Side-chain substitutions in a minibinder against a polyketide cyclase/dehydrase

The target is a polyketide cyclase/dehydrase from Wickerhamomyces.

Target sequence: MGRLFVNTEVEINAPPSKVREILLDFKTYNDWNTLIRDPKIEKSSSNSQDPFKLIKGDVLKFFFIPLNGTGYPVVETNTEQEFSWLGVGGHRLIFSGLHFFKFKSIDDGKKTILVHGEDFTGLLVGPFKWFKGGEKEVEKGYTQLSNVIKQRAETSNL

Starting binder: DDEEKRQIFFASMFENIRKAIKEGLVKDPEEVIKLIEQIFKNFLKGDDIELFKAQLEEFKKDIEKQ

Folding the sequences together gives this model.
Amino acid sequence: MGRLFVNTEVEINAPPSKVREILLDFKTYNDWNTLIRDPKIEKSSSNSQDPFKLIKGDVLKFFFIPLNGTGYPVVETNTEQEFSWLGVGGHRLIFSGLHFFKFKSIDDGKKTILVHGEDFTGLLVGPFKWFKGGEKEVEKGYTQLSNVIKQRAETSNL
Amino acid sequence: DDEEKRQIFFASMFENIRKAIKEGLVKDPEEVIKLIEQIFKNFLKGDDIELFKAQLEEFKKDIEKQ
């Protein structure tokens, strides 16, 4: 059973609430999100289409650009400090990933350290340690999205 | 850098996935094929990529026959 932990950080000159607001703004993802297209709430325990109301166990529908495919990740955490989901490909034994965004407050709440990463597990992850540069390619893609979020947060009137 | 170890891992990976499909744990084997192709396409080079492609093609044929 393979395991790969990816963890990237970027400093954003905007409050954590602004960064979180951007990540939960599903209606604009197609304008800026370099990893995910066409986000939808597939199943909500509150029977709501408001992403701020998502809780653990709610089901999302995302098109994942790097995987060229649609997935149905399950929300793990949605708090002022973290938005995360669990994605499964085929079966949990084959491919799974806990994708997370953590909003760390710095400078008395005026700035954010955005922690963006994923904890991958499964049979498809095991051989990954043999591929030179595989982890770095994932980090590059996650850092690219984090930089887009940074630019959007810093330029949008806060 | 250890070609034999990589060959064993790929063969073992495909065999374990075949078992999971045979046991009914995977409802959509085409999803798994697509994942394998997307994950590994950009990271394999040289002789490893040719061996992997051959093993993947045999895997795909096995899944189509089911």

All structures here are computed, and each verdict on binding reflects a predicted score for the interface, not a measurement.

1. The first candidate carries V26Y and E31R. The binder's loop residue Val26 rests on target Gly90, while Glu31 in helix 2 grazes target Val88, Gly89 and Gly90. Predicted binding is far weaker, and the starting design remains the current lead. The candidate cannot be placed reliably on the target. Two larger side chains may crowd this glycine-rich stretch, though their effects cannot be separated.

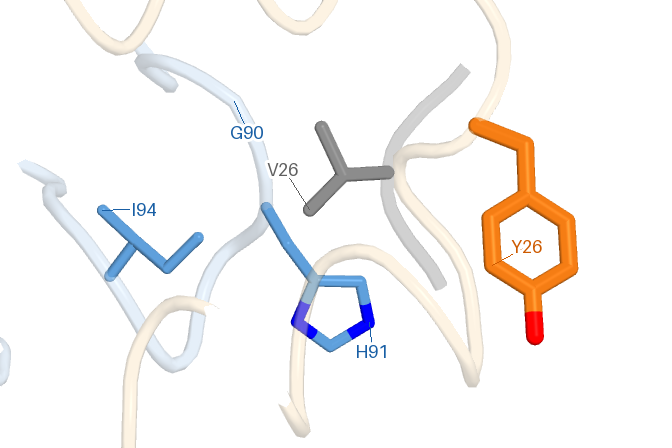
V26Y overlaid on the earlier pose near target Gly90, His91 and Ile94, with the old side chain gray, the new one orange and target residues blue. These views use one predicted model apiece and draw its polar contacts as dashes; the description keeps to bonds found in a majority of the models.

2. Next come F40M and D48H. Phe40 in helix 2 lies against target Leu124, Pro127 and Phe131, whereas the loop residue Asp48 makes no lasting contact. Predicted affinity rises sharply, making this the current lead. Met40 has no stable contact, but His48 packs against target Trp130 and Phe131 and hydrogen-bonds to the Trp130 backbone. Binder Phe10, Ile17 and Phe43 also gain target Trp130, Leu124 and Pro66, respectively. A histidine ring plausibly suits this aromatic patch better than a carboxylate, and flexible methionine may let neighbors settle, but either could be responsible.

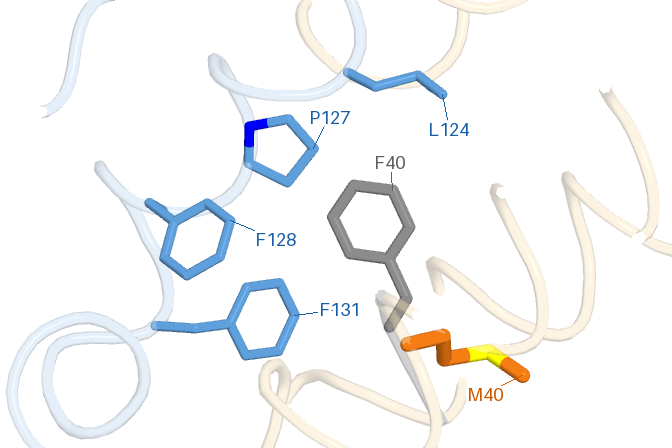
F40M with target Leu124, Pro127, Phe128 and Phe131.

3. R6A and N16K both alter helix 1, where Arg6 touches target Trp130 and Asn16 touches target Leu123. This candidate is expected to be a stronger binder and becomes the current lead, with four substitutions in all. Ala6 and Lys16 keep the same partners, and binder Lys5 regains contact with Trp130. The contacts explain little, though both new residues are good helix formers and may steady helix 1.

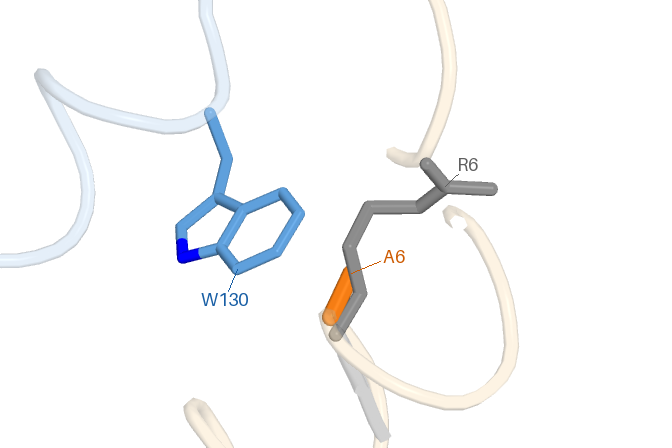
R6A beside target Trp130.

4. L35G is paired with E50A. Leu35 in helix 2 nestles among target Leu67, Gly89, Phe95 and Leu124, while Glu50 in helix 3 has no regular partner on the target. Predicted affinity falls steeply, so the current lead stays. No dependable binding arrangement emerges. Glycine is the likelier cause, since it removes a well-fitted hydrophobic side chain and tends to loosen helices.

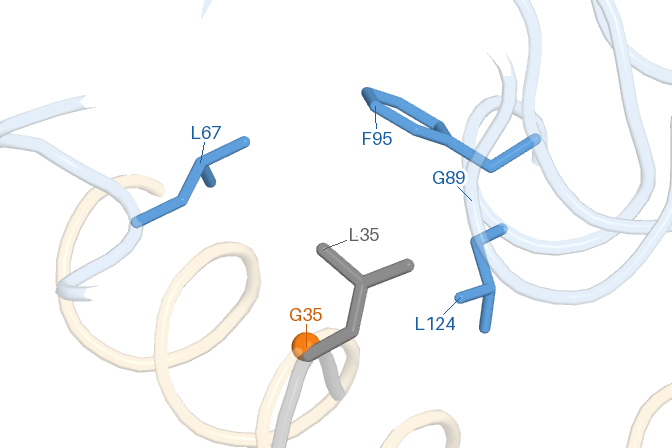
L35G superimposed on the earlier pose, with target Leu67, Gly89, Phe95 and Leu124.

5. This candidate combines V26A and F43V. In the current lead, Val26 only brushes target Gly90, His91 and Ile94, while Phe43 in helix 2 contacts target Pro66, Phe128, Glu137 and Val138. The pair is expected to hurt considerably and is dropped. Ala26 sits on Gly90, and Val43 reaches just Phe128 and Gly134. Valine probably cannot span the surface that the aromatic ring covers.

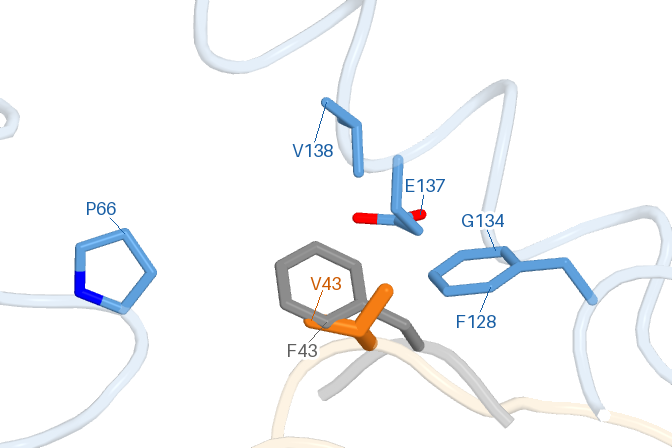
F43V among target Pro66, Phe128, Gly134, Glu137 and Val138.

6. L25E and K45P change two loop residues. Leu25 leans on target His91, and Lys45 skims target Phe131. The result is far inferior by the score, and neither is kept. With no trustworthy model of the complex, the cause is uncertain: glutamate replaces a nonpolar contact with a charge, while proline restricts the backbone after helix 2.

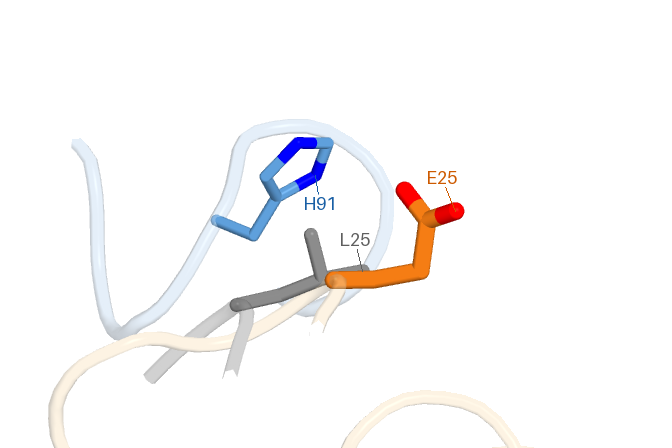
L25E next to target His91.

7. Here K45P comes with L44V. Beside Lys45 and its light touch on target Phe131, the loop residue Leu44 packs against target Pro127, Phe128 and Phe131. Predicted binding is much weaker, leaving the current lead in place. Val44 meets target Glu137 instead, and Pro45 makes no consistent contact. Binder Phe43 trades target Pro66 for Gly134, Asn42 packs on Pro66, and His48 loses Phe131. The shorter, stiffer loop side chains seem to shift this region off the aromatic patch.

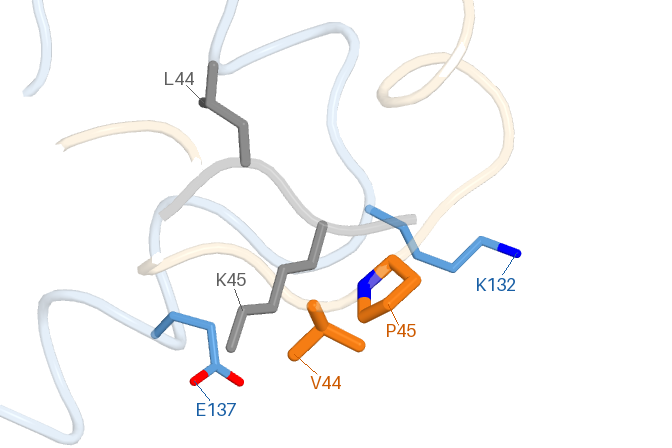
L44V and K45P near target Lys132 and Glu137, with the old binder overlaid on the new pose.

8. V26I enlarges the loop valine that lightly touches target Gly90, His91 and Ile94, and V32A trims a helix 2 valine resting on Ile94. The candidate is expected to be a much weaker binder and is set aside. Ile26 now packs on Ile94, but Ala32 loses that contact, and binder Ile17 loses target Leu124. Extra bulk in the loop apparently does not replace packing from the helix.

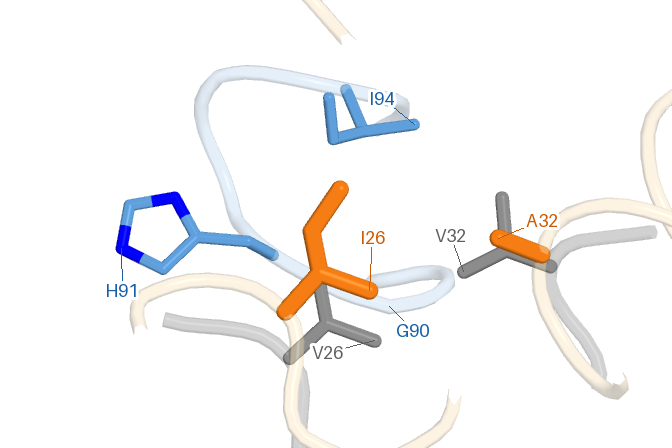
V26I and V32A around target Gly90, His91 and Ile94.

9. D2R accompanies K45P. Asp2 in helix 1 has only a glancing contact with target Trp130, as Lys45 does with target Phe131. Predicted affinity drops a long way, and the current lead holds. Both new residues remain marginal contacts. Binder Lys34 gains a hydrogen bond to the backbone of target Asn68, but Leu44 loses target Pro127 and Phe128, and His48 loses its packing on Trp130. All three Pro45 candidates fare badly, suggesting that proline distorts this loop, although it is never tested alone.

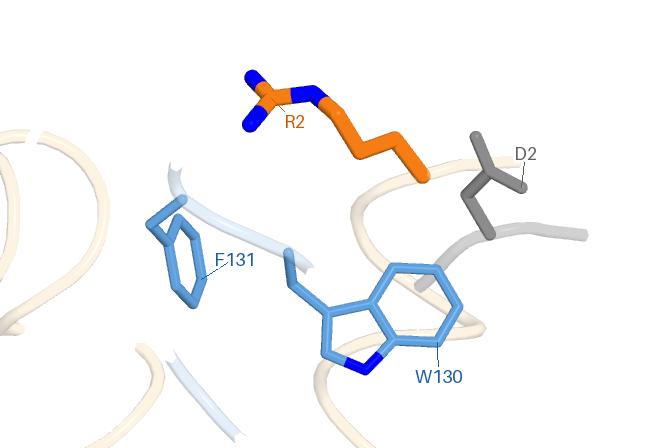
D2R with target Trp130 and Phe131.

10. E31R and N42G both lie in helix 2. Glu31 has no persistent contact in the current lead, while Asn42 hydrogen-bonds to the backbone of target Pro66. Together they are expected to hurt badly, so neither is carried forward. Arg31 bonds to the backbone of target Thr70, but Gly42 merely grazes target Glu137. Binder His48 loses target Trp130 and Phe131, and Phe10 loses Pro127. Glycine may unsettle the helix end and the loop beyond it.

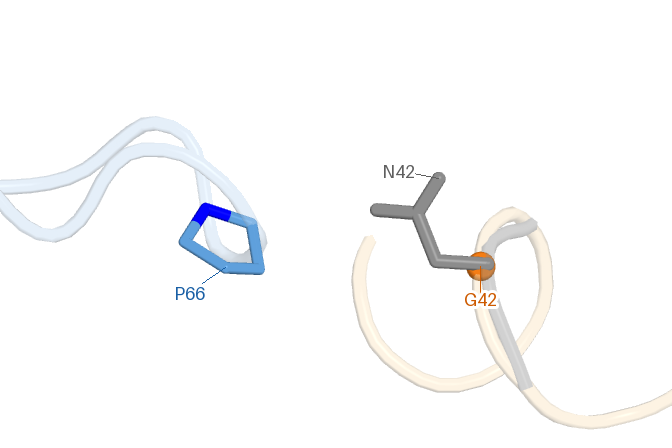
N42G beside target Pro66.

11. F9M is combined with E31R. Phe9 in helix 1 covers target Gly126, Pro127 and Trp130, and Glu31 has no firm partner. By the score, this candidate is greatly inferior to the current lead, which stays. Met9 keeps all three partners and Arg31 again bonds to the backbone of target Thr70, while binder Ile17 loses target Leu124. These contacts hardly explain so large a fall. Methionine may cover the surface less well than a flat ring, or Arg31, now in three poor candidates, may be costly.

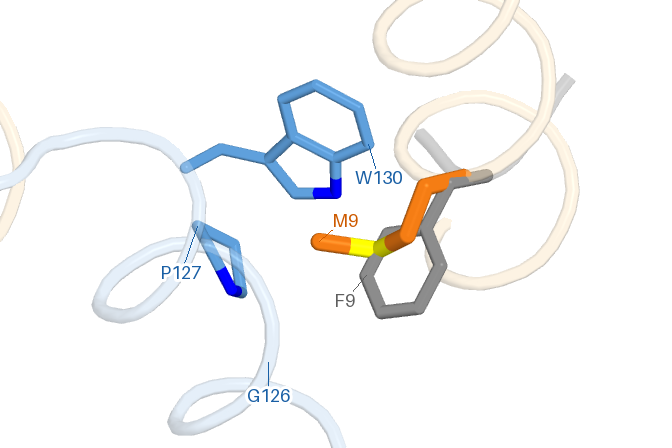
F9M against target Gly126, Pro127 and Trp130.

12. I39R and F43R sit one turn apart in helix 2. Ile39 contacts target Phe95, Leu124 and Phe128, and Phe43 contacts target Pro66, Phe128, Glu137 and Val138. Predicted binding is far weaker, and the candidate is discarded. Its position on the target is unresolved. Burying two positive charges against a mostly nonpolar surface is probably too expensive, even with Glu137 nearby.

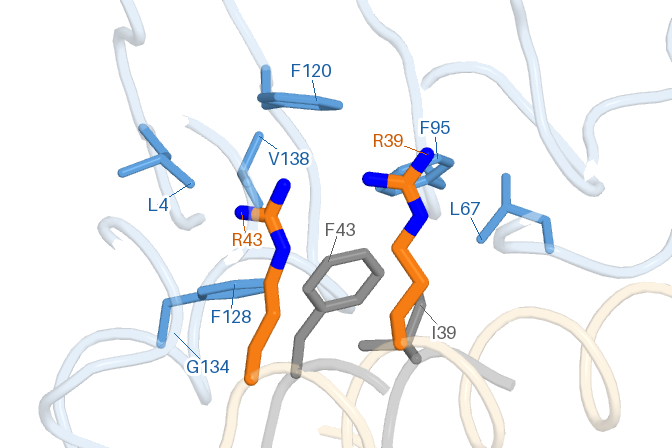
F43R and I39R overlaid on the earlier pose, with target residues including Leu67, Phe95, Phe128 and Val138.

13. K5E reverses the charge of a helix 1 residue touching target Trp130, and L25T shortens the loop residue on target His91. Predicted affinity falls markedly, so the current lead is unchanged. Both new residues keep their partners, but packing shifts elsewhere. Binder Ile17 and Val26 gain target Ile94 and Asn42 gains Pro66, while Leu35, Gln38 and Leu44 lose target Leu67, Asn68 and Pro127, respectively. Helix 2 may be seated less well, though which substitution moves it is unclear.

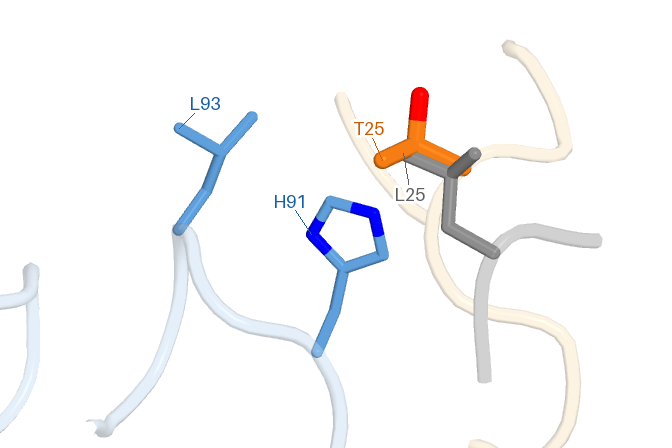
L25T near target His91 and Leu93.

14. M13I and F43I each introduce isoleucine. Met13 in helix 1 stretches across target Leu123, Leu124 and Pro127, while Phe43 adjoins target Pro66, Phe128, Glu137 and Val138. A much weaker binder is expected, and the pair is not adopted. The modelled complex is too uncertain to assign contacts. Isoleucine is hydrophobic too, but its branching near the backbone may deny it methionine's reach and phenylalanine's broad face.

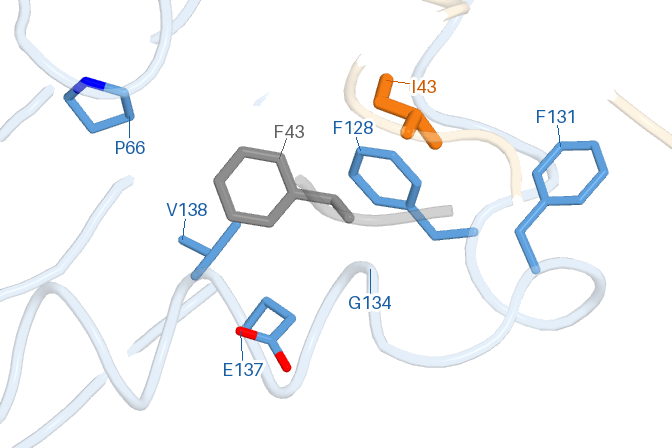
F43I with target Pro66, Phe128, Phe131, Gly134, Glu137 and Val138.

15. I17R is tried with F43M. Ile17 in helix 1 sits on target Leu123 and Leu124, and Phe43 occupies its site by target Pro66 and Phe128. These substitutions are expected to hurt severely, and the current lead stands. No credible binding mode appears. Arginine is likely a poor partner for two leucines, and methionine, like the other replacements at 43, lacks the aromatic ring.

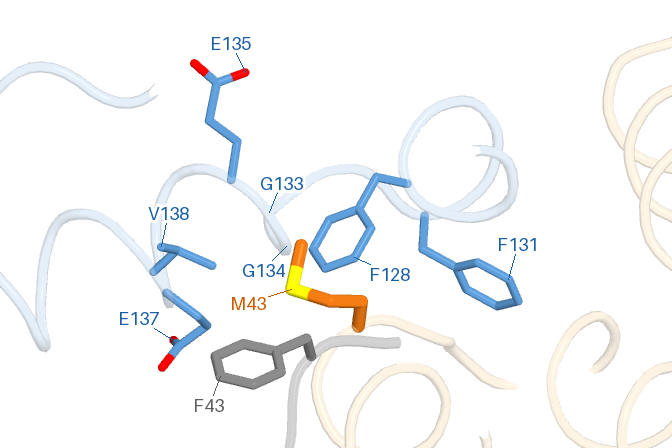
F43M superimposed on the earlier pose, with target residues including Phe128, Phe131, Glu137 and Val138.

16. I17V and L35M both keep nonpolar side chains. Ile17 touches target Leu123 and Leu124, and Leu35 fits among target Leu67, Gly89, Phe95 and Leu124. Predicted binding is again far weaker, so neither is retained. No reliable pose is found. That such conservative substitutions fare so poorly suggests that exact shape matters at one or both positions.

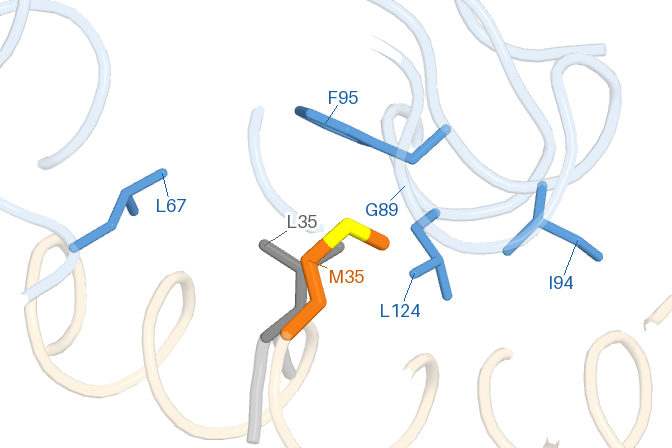
L35M among target Leu67, Gly89, Ile94, Phe95 and Leu124.

The best design overall is candidate 3, carrying R6A, N16K, F40M and D48H. Its modelled interface is confident, and its predicted binding is far stronger than that of the starting design.

Final binder: DDEEKAQIFFASMFEKIRKAIKEGLVKDPEEVIKLIEQIMKNFLKGDHIELFKAQLEEFKKDIEKQ

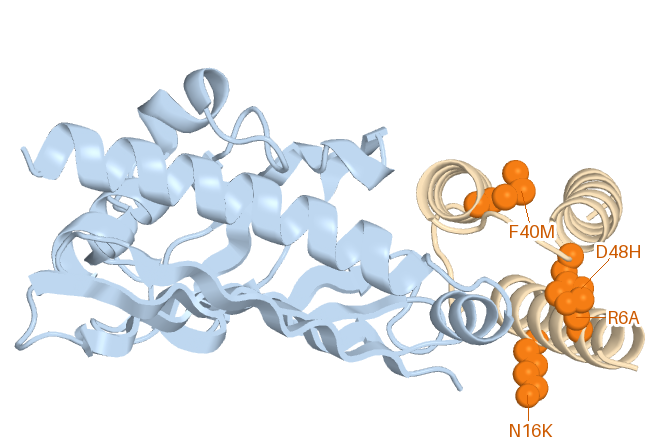
The final complex, with the target pale blue, the binder pale orange and side chains that differ from the start as orange spheres.

The predictions favor a closely fitted, largely hydrophobic binding face, with the caution that every substitution was tested in a pair. On binder helix 2, they favor branched aliphatic side chains at Val32, Leu35 and Ile39, covering target Ile94, Leu67, Phe95 and Leu124. Phe43 appears to need its aromatic ring beside target Phe128, and Asn42 supplies a hydrogen bond to the Pro66 backbone.

On binder helix 1, Phe9, Phe10, Met13 and Ile17 provide nonpolar cover for the target helix from Leu123 to Trp130. In the binder's loops, Leu25 suits target His91, while Leu44 and His48 cover the patch around target Trp130 and Phe131. The predicted gains come from His48 with Met40, then Ala6 with Lys16.

The predictions argue against charges at binder positions 17, 25, 39 and 43, glycine in helix 2, proline at 45, and shrinking or reshaping the fitted hydrophobic residues. An added hydrogen bond at the edge, such as that from Arg31, is not enough to offset the accompanying changes.